# Redesigning a nanobody against the large ribosomal subunit protein uL24

Target, bacterial large ribosomal subunit protein uL24: MYKRVKIRKGDTVKVIAGGNKGKTGTVMQVLRKDDRVLVENVNMVTKHVKPSPANPQGGIEKKEAPIHISNVMVVDASGNATRIGRRRGDDGKLVRYSKKSDQSLN

Starting nanobody, with residues numbered sequentially along the chain: QVQLVESGGGLVQAGGSLRLSCAASGSISSLLIMGWYRQAPGKERELVAAILVRSGSTYYADSVKGRFTISRDNAKNTVYLQMNSLKPEDTAVYYCAAGENIGYYDYWGQGTQVTVSS

Predicted structure:
Amino acid sequence: MYKRVKIRKGDTVKVIAGGNKGKTGTVMQVLRKDDRVLVENVNMVTKHVKPSPANPQGGIEKKEAPIHISNVMVVDASGNATRIGRRRGDDGKLVRYSKKSDQSLN
Amino acid sequence: QVQLVESGGGLVQAGGSLRLSCAASGSISSLLIMGWYRQAPGKERELVAAILVRSGSTYYADSVKGRFTISRDNAKNTVYLQMNSLKPEDTAVYYCAAGENIGYYDYWGQGTQVTVSS
Repeated sequence: MYKRVKIRKGDTVKVIAGGNKGKTGTVMQVLRKDDRVLVENVNMVTKHVKPSPANPQGGIEKKEAPIHISNVMVVDASGNATRIGRRRGDDGKLVRYSKKSDQSLN
Repeated sequence: QVQLVESGGGLVQAGGSLRLSCAASGSISSLLIMGWYRQAPGKERELVAAILVRSGSTYYADSVKGRFTISRDNAKNTVYLQMNSLKPEDTAVYYCAAGENIGYYDYWGQGTQVTVSS
């Protein structure tokens, strides 16, 4: 059994807690098992990449570390951080909407 | 660093349609949001519609909901505003705007006049 994560890849989110509070970015990946997301250019950490056939020299890379979904909020096109609701759309399927603006999200 | 060029404005009779275009160029990879504002004579500039570049999520002012549609062509970095069922109250200068942050627009076009005659 897993929780239904409302955040999707491609969403714009704002970090609302922790060391990255106030930063905004695009969701690159949703880690549904852990209730975490990777947000482009947010929560950057330094990784030491081992040499491999694809990258024989290895080296040092900066990569996004996961952020728990409780520490981010989706930002809607009105410019507001918002909670997500769901409701029946024109085709009868559930669609996400911004509780702040009461308008649909994609 | 980012240039916005509007086109498509003009004179139209009430009930008619117009499509505005806004082409973005320059250092556009950092843009998160694009949108349209309008300003009628003697009125404050107001947000008409906006679109998040990555998700495509949209927002519409109540006064245009159901009549106007914002869309974006990602390959051309161009945002469109399809304006249907135009009313004299829609007469204004329409400005394209774009932002690198949400809730704040860093770049503005020169504006294009839309005039709706009764």

Every structure and every effect on binding described here was computed by a structure prediction model; none was measured in a laboratory.

## Step 1: Y59Q

The first swap replaced Tyr59, in the binder's CDR2, with glutamine. Predicted binding was sharply reduced, so the starting design stayed the current lead. Tyr59 had lain across the target's Ala77, Ser78, Ser101 and Gln103. With Gln59 the model could not settle on a reliable placement, so no new contacts can be read. Glutamine is polar and has no aromatic ring, which probably makes it a poor stand-in for tyrosine's broad face.

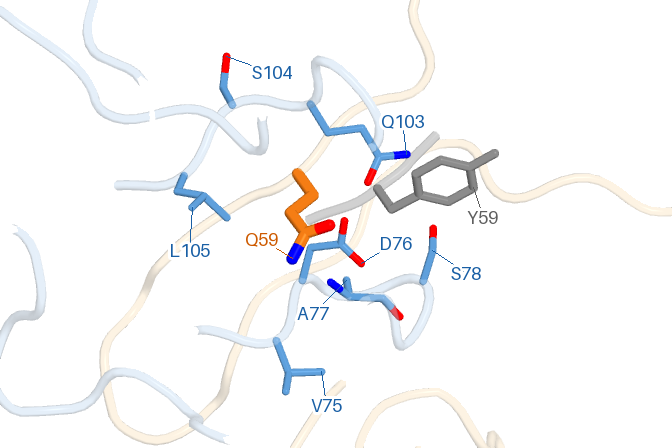
Close-up of Y59Q, with the old side chain in gray, the new one in orange and target residues Val75, Asp76, Ala77, Ser78, Gln103, Ser104 and Leu105 in blue. Dashes in these pictures mark polar contacts in a single prediction; only those that persist from model to model count as bonds in the text.

## Step 2: S55D and G103T

Two swaps came together: S55D in CDR2 and G103T in CDR3. The pair scored far below the current lead in the predictions and was dropped. Binder Ser55 had made a hydrogen bond through its backbone to the target's Asn106, while Gly103 had only grazed Gly79. Neither new residue could be placed with any certainty. The added charge at 55 may have hurt, but the trial cannot separate the two swaps.

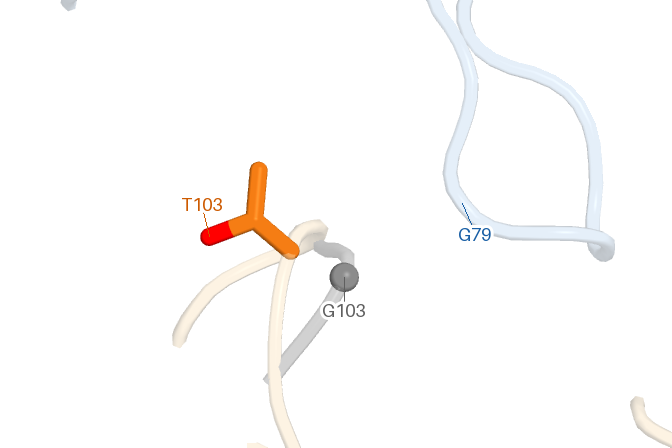
Close-up of G103T, with the variant laid onto the earlier design's pose and the target's Gly79 drawn.

## Step 3: G56P

Here Gly56 in CDR2 became proline. The swap was predicted to impair binding severely, and the lead did not change. Gly56 had held the target's Asn106 through a backbone hydrogen bond. No dependable pose emerged for Pro56, so the fate of that bond is unknown. Proline's ring stiffens the chain, which may suit poorly a position that works through its backbone.

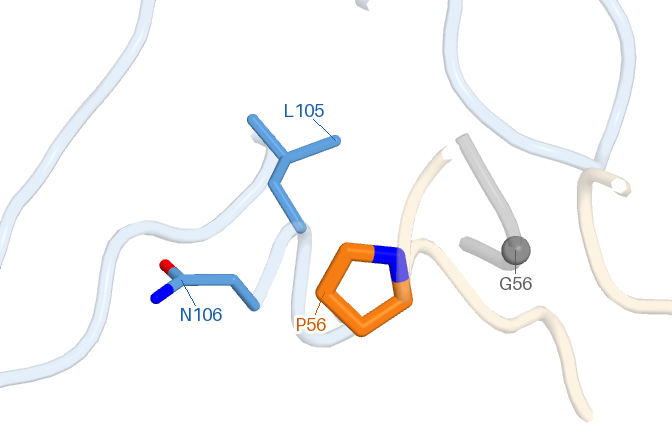
Close-up of G56P, with the target's Leu105 and Asn106 drawn.

## Step 4: L52R and Y59D

This step paired two CDR2 swaps, L52R and Y59D. Predicted binding fell steeply, and neither was kept. Leu52 had nestled against the target's Asp76 and Ala77, and Tyr59 had covered Ala77, Ser78, Ser101 and Gln103. The model offered no trustworthy position for either replacement. Both swaps put a charge where an uncharged side chain had made contact, a likely handicap, though the blame cannot be divided between them.

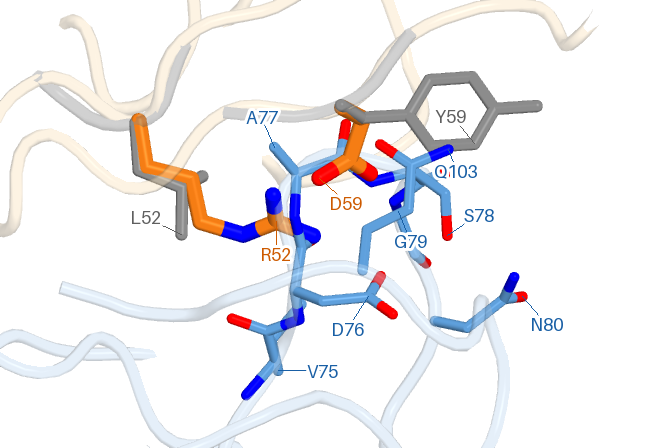
Close-up of L52R and Y59D, with the variant laid onto the earlier design's pose and the target's Val75, Asp76, Ala77, Ser78, Gly79, Asn80 and Gln103 drawn.

## Step 5: S57H

Ser57, also in CDR2, was changed to histidine. This variant scored far below the current lead by prediction, and the original serine remained. Ser57 had done two jobs: it rested on the target's Leu105, and its side chain hydrogen-bonded to the backbone of Asn106. The placement of His57 was too uncertain to show whether either survived. Histidine is much larger than serine, so crowding is a plausible reason.

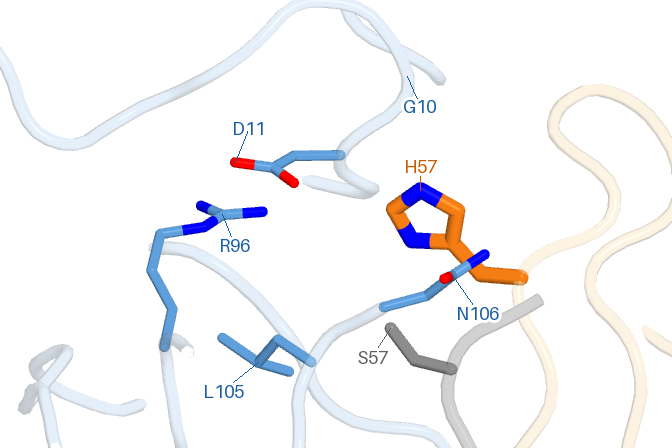
Close-up of S57H, with the target's Gly10, Asp11, Arg96, Leu105 and Asn106 drawn.

## Step 6: R54A

Arg54 in CDR2 was cut back to alanine. Predicted binding was improved, and R54A was carried forward into a new lead. Arg54 had touched the target's Thr26 and formed a salt bridge with Glu40. Ala54 kept the Thr26 contact but gave up the salt bridge. Elsewhere, binder residues Leu32 and Ile102 both gained contact with Thr24. That extra nonpolar contact may have outweighed the lost charge pairing.

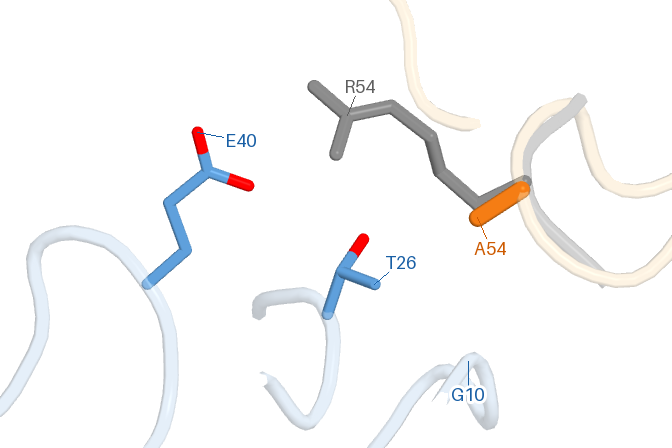
Close-up of R54A, with the target's Gly10, Thr26 and Glu40 drawn.

## Step 7: A50M and S55N

On the R54A lead, two CDR2 swaps were tried at once: A50M and S55N. The double variant was predicted to bind far less well, and the lead stood. Ala50 had sat against the target's Ala77, and Ser55 had kept its backbone hydrogen bond to Asn106. Neither replacement was placed reliably. Methionine is considerably bulkier than alanine and may not fit against Ala77, but the pairing leaves each swap's share unknown.

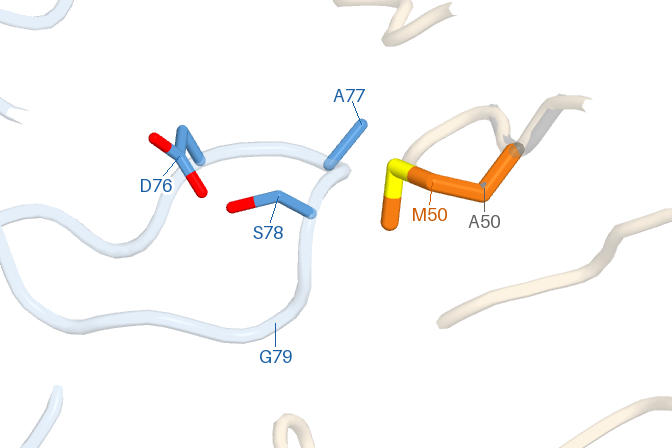
Close-up of A50M, with the variant laid onto the earlier design's pose and the target's Asp76, Ala77, Ser78 and Gly79 drawn.

## Step 8: I51V and E100R

This step joined I51V in CDR2 with E100R in CDR3. Together they scored above the current lead in the predictions, and both were carried forward alongside R54A. The contacts do not say why. Residue 51 made only slight contact with the target's Ala77 before and after, and residue 100 had no lasting contact with the target as either glutamate or arginine. Which swap helped, or whether both did, remains open.

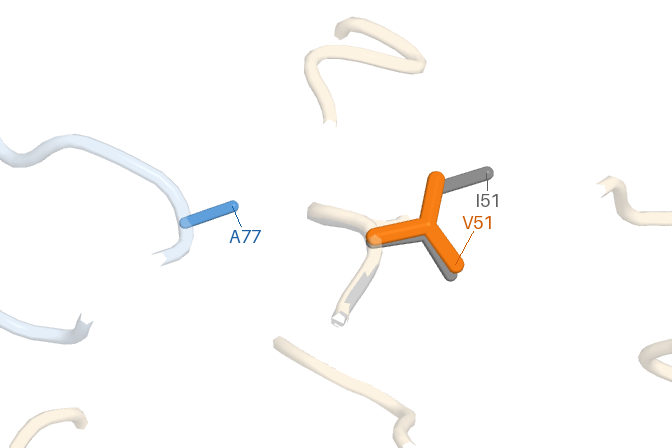
Close-up of I51V, with the target's Ala77 drawn.

## Step 9: L31I

Leu31 in CDR1 was swapped for isoleucine. Predicted binding was essentially unchanged, so the swap was not adopted. Neither Leu31 nor Ile31 held any lasting contact with the target. The two side chains are also close in size and equally nonpolar, so a neutral result is unsurprising.

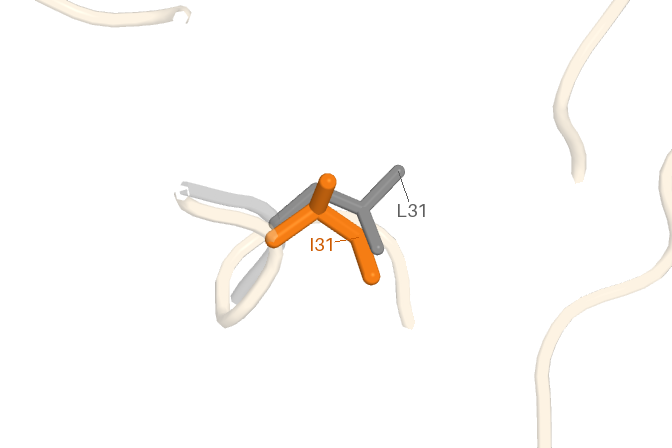
Close-up of L31I, where no target residue is close enough to be drawn.

## Step 10: N101E

In CDR3, Asn101 became glutamate. Predicted binding was reduced, though less drastically than in the steps where the pose was lost, and asparagine was retained. Asn101 had made a marginal contact with the target's Thr24; Glu101 made no lasting one. Losing so small a contact may account for part of the drop, and the new negative charge may also be unwelcome near this patch.

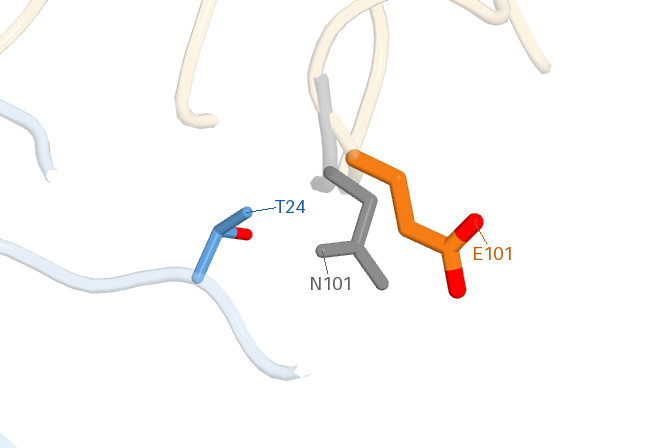
Close-up of N101E, with the target's Thr24 drawn.

## Step 11: L52Y

Leu52 in CDR2 was replaced by tyrosine, this time alone. The swap was predicted to impair binding greatly, and the lead kept its leucine. Leu52 had been in contact with the target's Thr12, Asp76 and Ala77. Tyr52 instead met Ala77, Leu105 and Asn106 and hydrogen-bonded to the backbone of Ala77.

The whole binder shifted with it. Leu47 and Tyr105 of the binder picked up contacts with Ala77, but Leu32 lost Thr24, Ala50 lost Ala77 and Ala54 lost Thr26. Tyrosine's extra bulk probably forced the move, and the new contacts did not make up for the old ones.

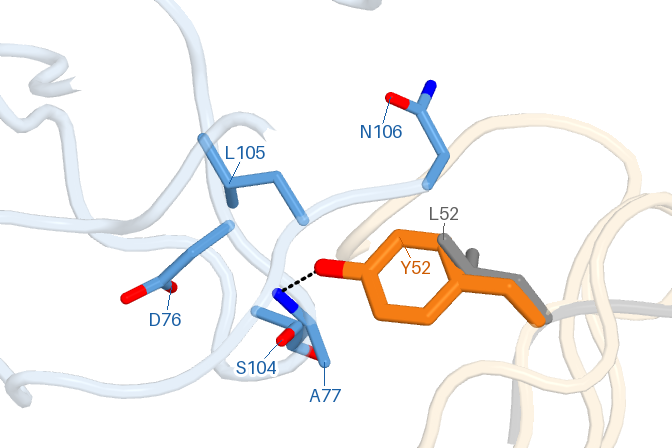
Close-up of L52Y, with the old binder laid onto the new pose and the target's Asp76, Ala77, Ser104, Leu105 and Asn106 drawn.

## Step 12: T58W

Thr58, at the CDR2 edge of the interface, was changed to tryptophan. By prediction the variant scored far below the current lead, and threonine stayed. Thr58 had only skimmed the target's Ala77, Gln103 and Ser104, whereas Trp58 pressed firmly on Gln103 and Ser104. More contact at this position thus came with a worse result. The listed contacts do not explain it; the large aromatic ring may simply be too bulky here.

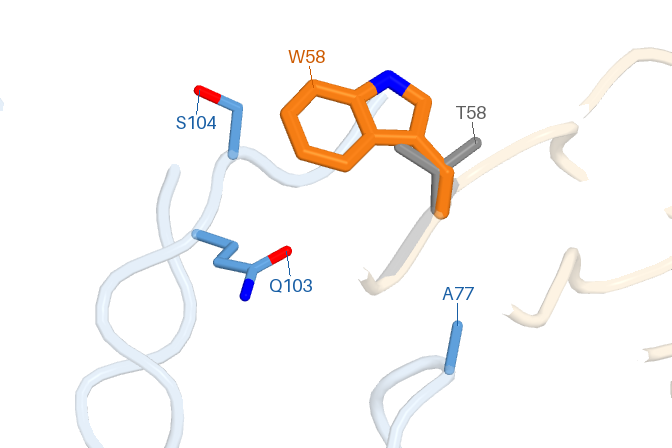
Close-up of T58W, with the target's Ala77, Gln103 and Ser104 drawn.

## Step 13: L32E

Leu32 in CDR1 gave way to glutamate. Predicted binding dropped sharply, and the swap was discarded. In the lead, Leu32 lay against the target's Thr24, a contact that had appeared with R54A. The model found no stable answer for where Glu32 would go. A charged side chain is a poor substitute for a nonpolar one in such a contact, which is the likely reason.

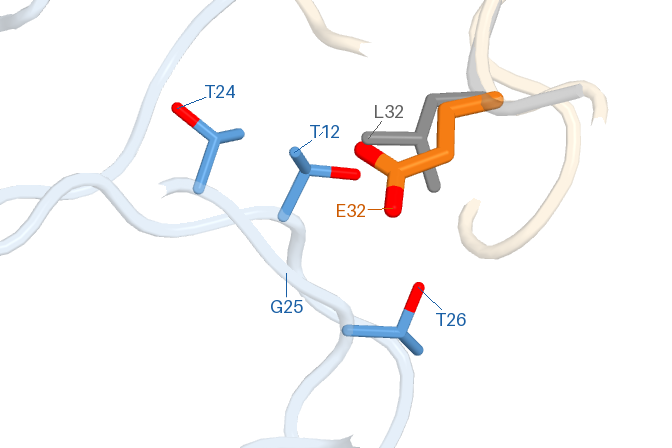
Close-up of L32E, with the variant laid onto the earlier design's pose and the target's Thr12, Thr24, Gly25 and Thr26 drawn.

## Step 14: V51Y and Y59N

Two CDR2 swaps were made together, V51Y and Y59N. The outcome was much weaker predicted binding, and the lead was untouched. Val51 had made slight contact with Ala77 of the target, while Tyr59 still spanned Ala77, Ser78, Ser101 and Gln103. Neither new side chain had a pose worth reading. Losing the aromatic ring at 59 probably mattered, as it may have in Y59Q, but added bulk at 51 could have contributed.

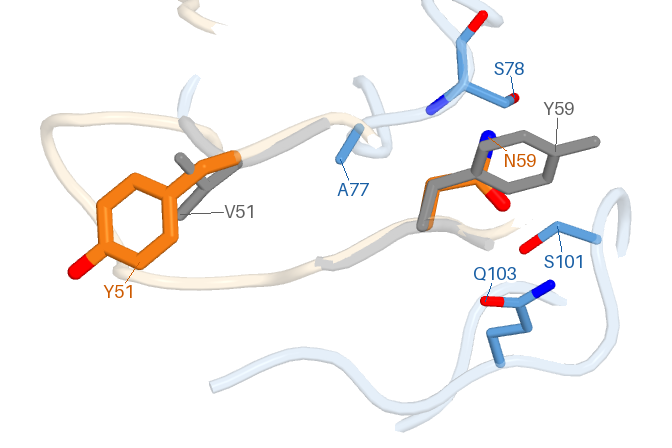
Close-up of V51Y and Y59N, with the variant laid onto the earlier design's pose and the target's Ala77, Ser78, Ser101 and Gln103 drawn.

## Step 15: Y59D

Y59D, earlier paired with L52R, was now tested alone. It was predicted to impair binding badly by itself, so Tyr59 remained. The tyrosine's contacts with the target's Ala77, Ser78, Ser101 and Gln103 were again at stake, and again the variant had no reliable placement. Aspartate is small, charged and lacks a ring, so it probably cannot cover the same surface.

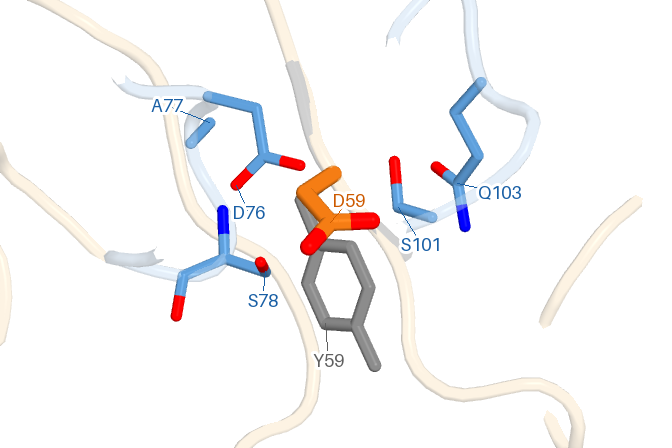
Close-up of Y59D, with the variant laid onto the earlier design's pose and the target's Asp76, Ala77, Ser78, Ser101 and Gln103 drawn.

## Step 16: G99S

Gly99 in CDR3 was exchanged for serine. Predicted binding was improved, and G99S joined R54A, I51V and E100R in the current lead. Neither glycine nor serine at this position had a lasting contact with the target, so the contacts leave the gain unexplained. An indirect effect on the CDR3 loop is possible, but nothing here demonstrates it.

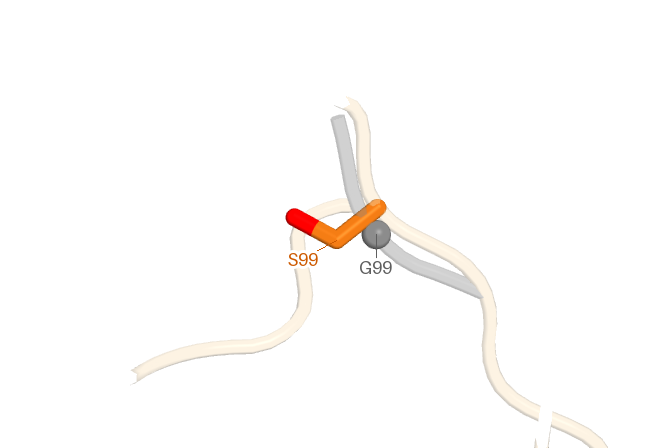
Close-up of G99S, where no target residue is close enough to be drawn.

## Step 17: I102E

Ile102 in CDR3 was turned into glutamate. The variant scored far below the current lead in the predictions and went no further. Ile102 had touched four target residues: Thr12, Thr24, Val75 and Gly79. Glu102 could not be positioned with any assurance. Putting a negative charge in place of a nonpolar side chain, next to a residue such as Val75, is the probable fault.

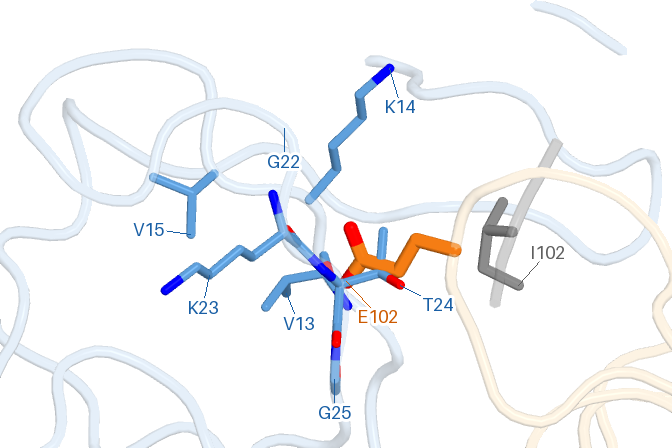
Close-up of I102E, with the variant laid onto the earlier design's pose and the target's Val13, Lys14, Val15, Gly22, Lys23, Thr24 and Gly25 drawn.

## Step 18: S55N and S57D

S55N and S57D were introduced together in CDR2. Predicted binding was greatly reduced, and both serines stayed. Locally, little seemed amiss: Asn55 kept the backbone hydrogen bond to the target's Asn106, and Asp57 kept Leu105 and the bond to Asn106's backbone while adding contact and a further hydrogen bond to Asn106.

The losses lay elsewhere. Binder residues Ile33 and Ala50 came away from Ala77, and Leu52 from Thr12, while Lys65 gained Gln103. Stronger polar contact at Asn106 may have come at the expense of the nonpolar center, though neither swap can be singled out.

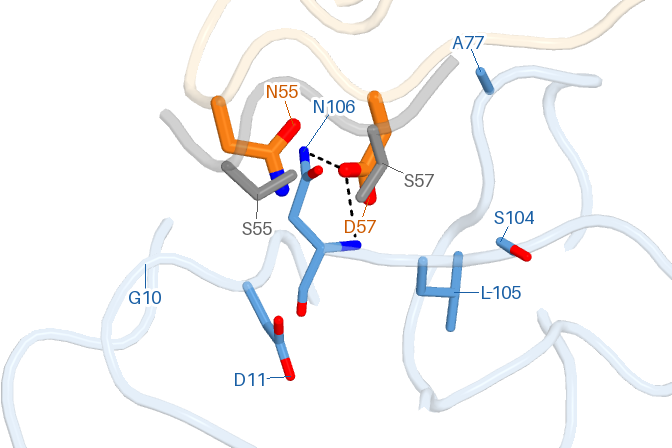
Close-up of S55N and S57D, with the target's Gly10, Asp11, Ala77, Ser104, Leu105 and Asn106 drawn.

## Step 19: T58K

Thr58 was swapped again, now for lysine. Predicted binding was unchanged within the resolution of the ranking, and the swap was not taken up. Lys58 made the same faint contacts with the target's Ala77, Gln103 and Ser104 as threonine had. Unlike tryptophan, lysine's slim chain was apparently tolerated here, but it brought no predicted benefit.

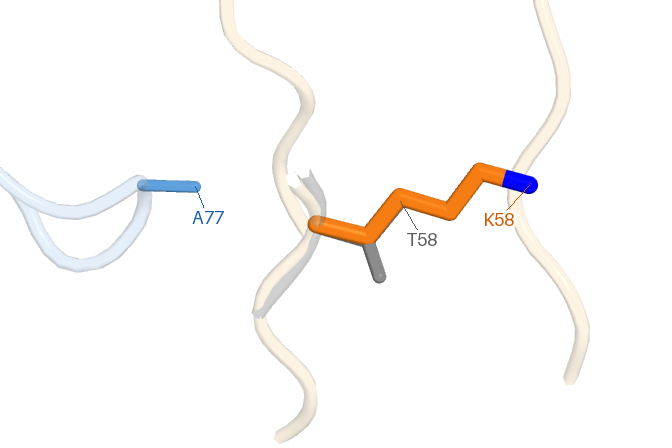
Close-up of T58K, with the target's Ala77 drawn.

## The final design

The best design carried four swaps from the start: I51V, R54A, G99S and E100R. It was predicted to bind far better than the starting nanobody, with a confidently modelled interface.

Final nanobody: QVQLVESGGGLVQAGGSLRLSCAASGSISSLLIMGWYRQAPGKERELVAAVLVASGSTYYADSVKGRFTISRDNAKNTVYLQMNSLKPEDTAVYYCAASRNIGYYDYWGQGTQVTVSS

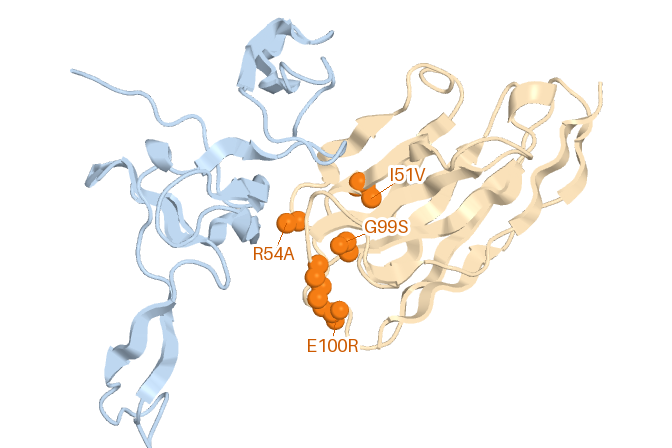
The whole final complex, with the target in pale blue, the binder in pale orange and the side chains that differ from the start as orange spheres.

## What this target wants from a binder

The predictions favor a compact, mostly nonpolar center around the target's Ala77. Tyr59 is its clearest anchor: glutamine and aspartate each failed there alone, so an aromatic side chain looks important. Leu52 should stay a medium-sized nonpolar residue, since tyrosine displaced the binder. Ala50 probably needs to stay small, though methionine was tried only alongside another swap.

Around Thr24, the predictions favor nonpolar side chains at 32 and 102, and glutamate is best avoided at both. Asn101 also preferred not to become glutamate. At 54, alanine was favored over arginine despite the lost salt bridge to Glu40.

At the Asn106 edge, small residues serve best. Histidine failed at 57 and proline at 56; swaps at 55 were never tested alone, so its needs are less certain. Position 58 tolerated lysine but not tryptophan, a reminder that more contact does not guarantee better predicted binding.

Finally, G99S, and I51V with E100R, were predicted to help without clear new contacts. Positions outside the main contact surface therefore deserve testing, even when the reason for a gain stays unknown.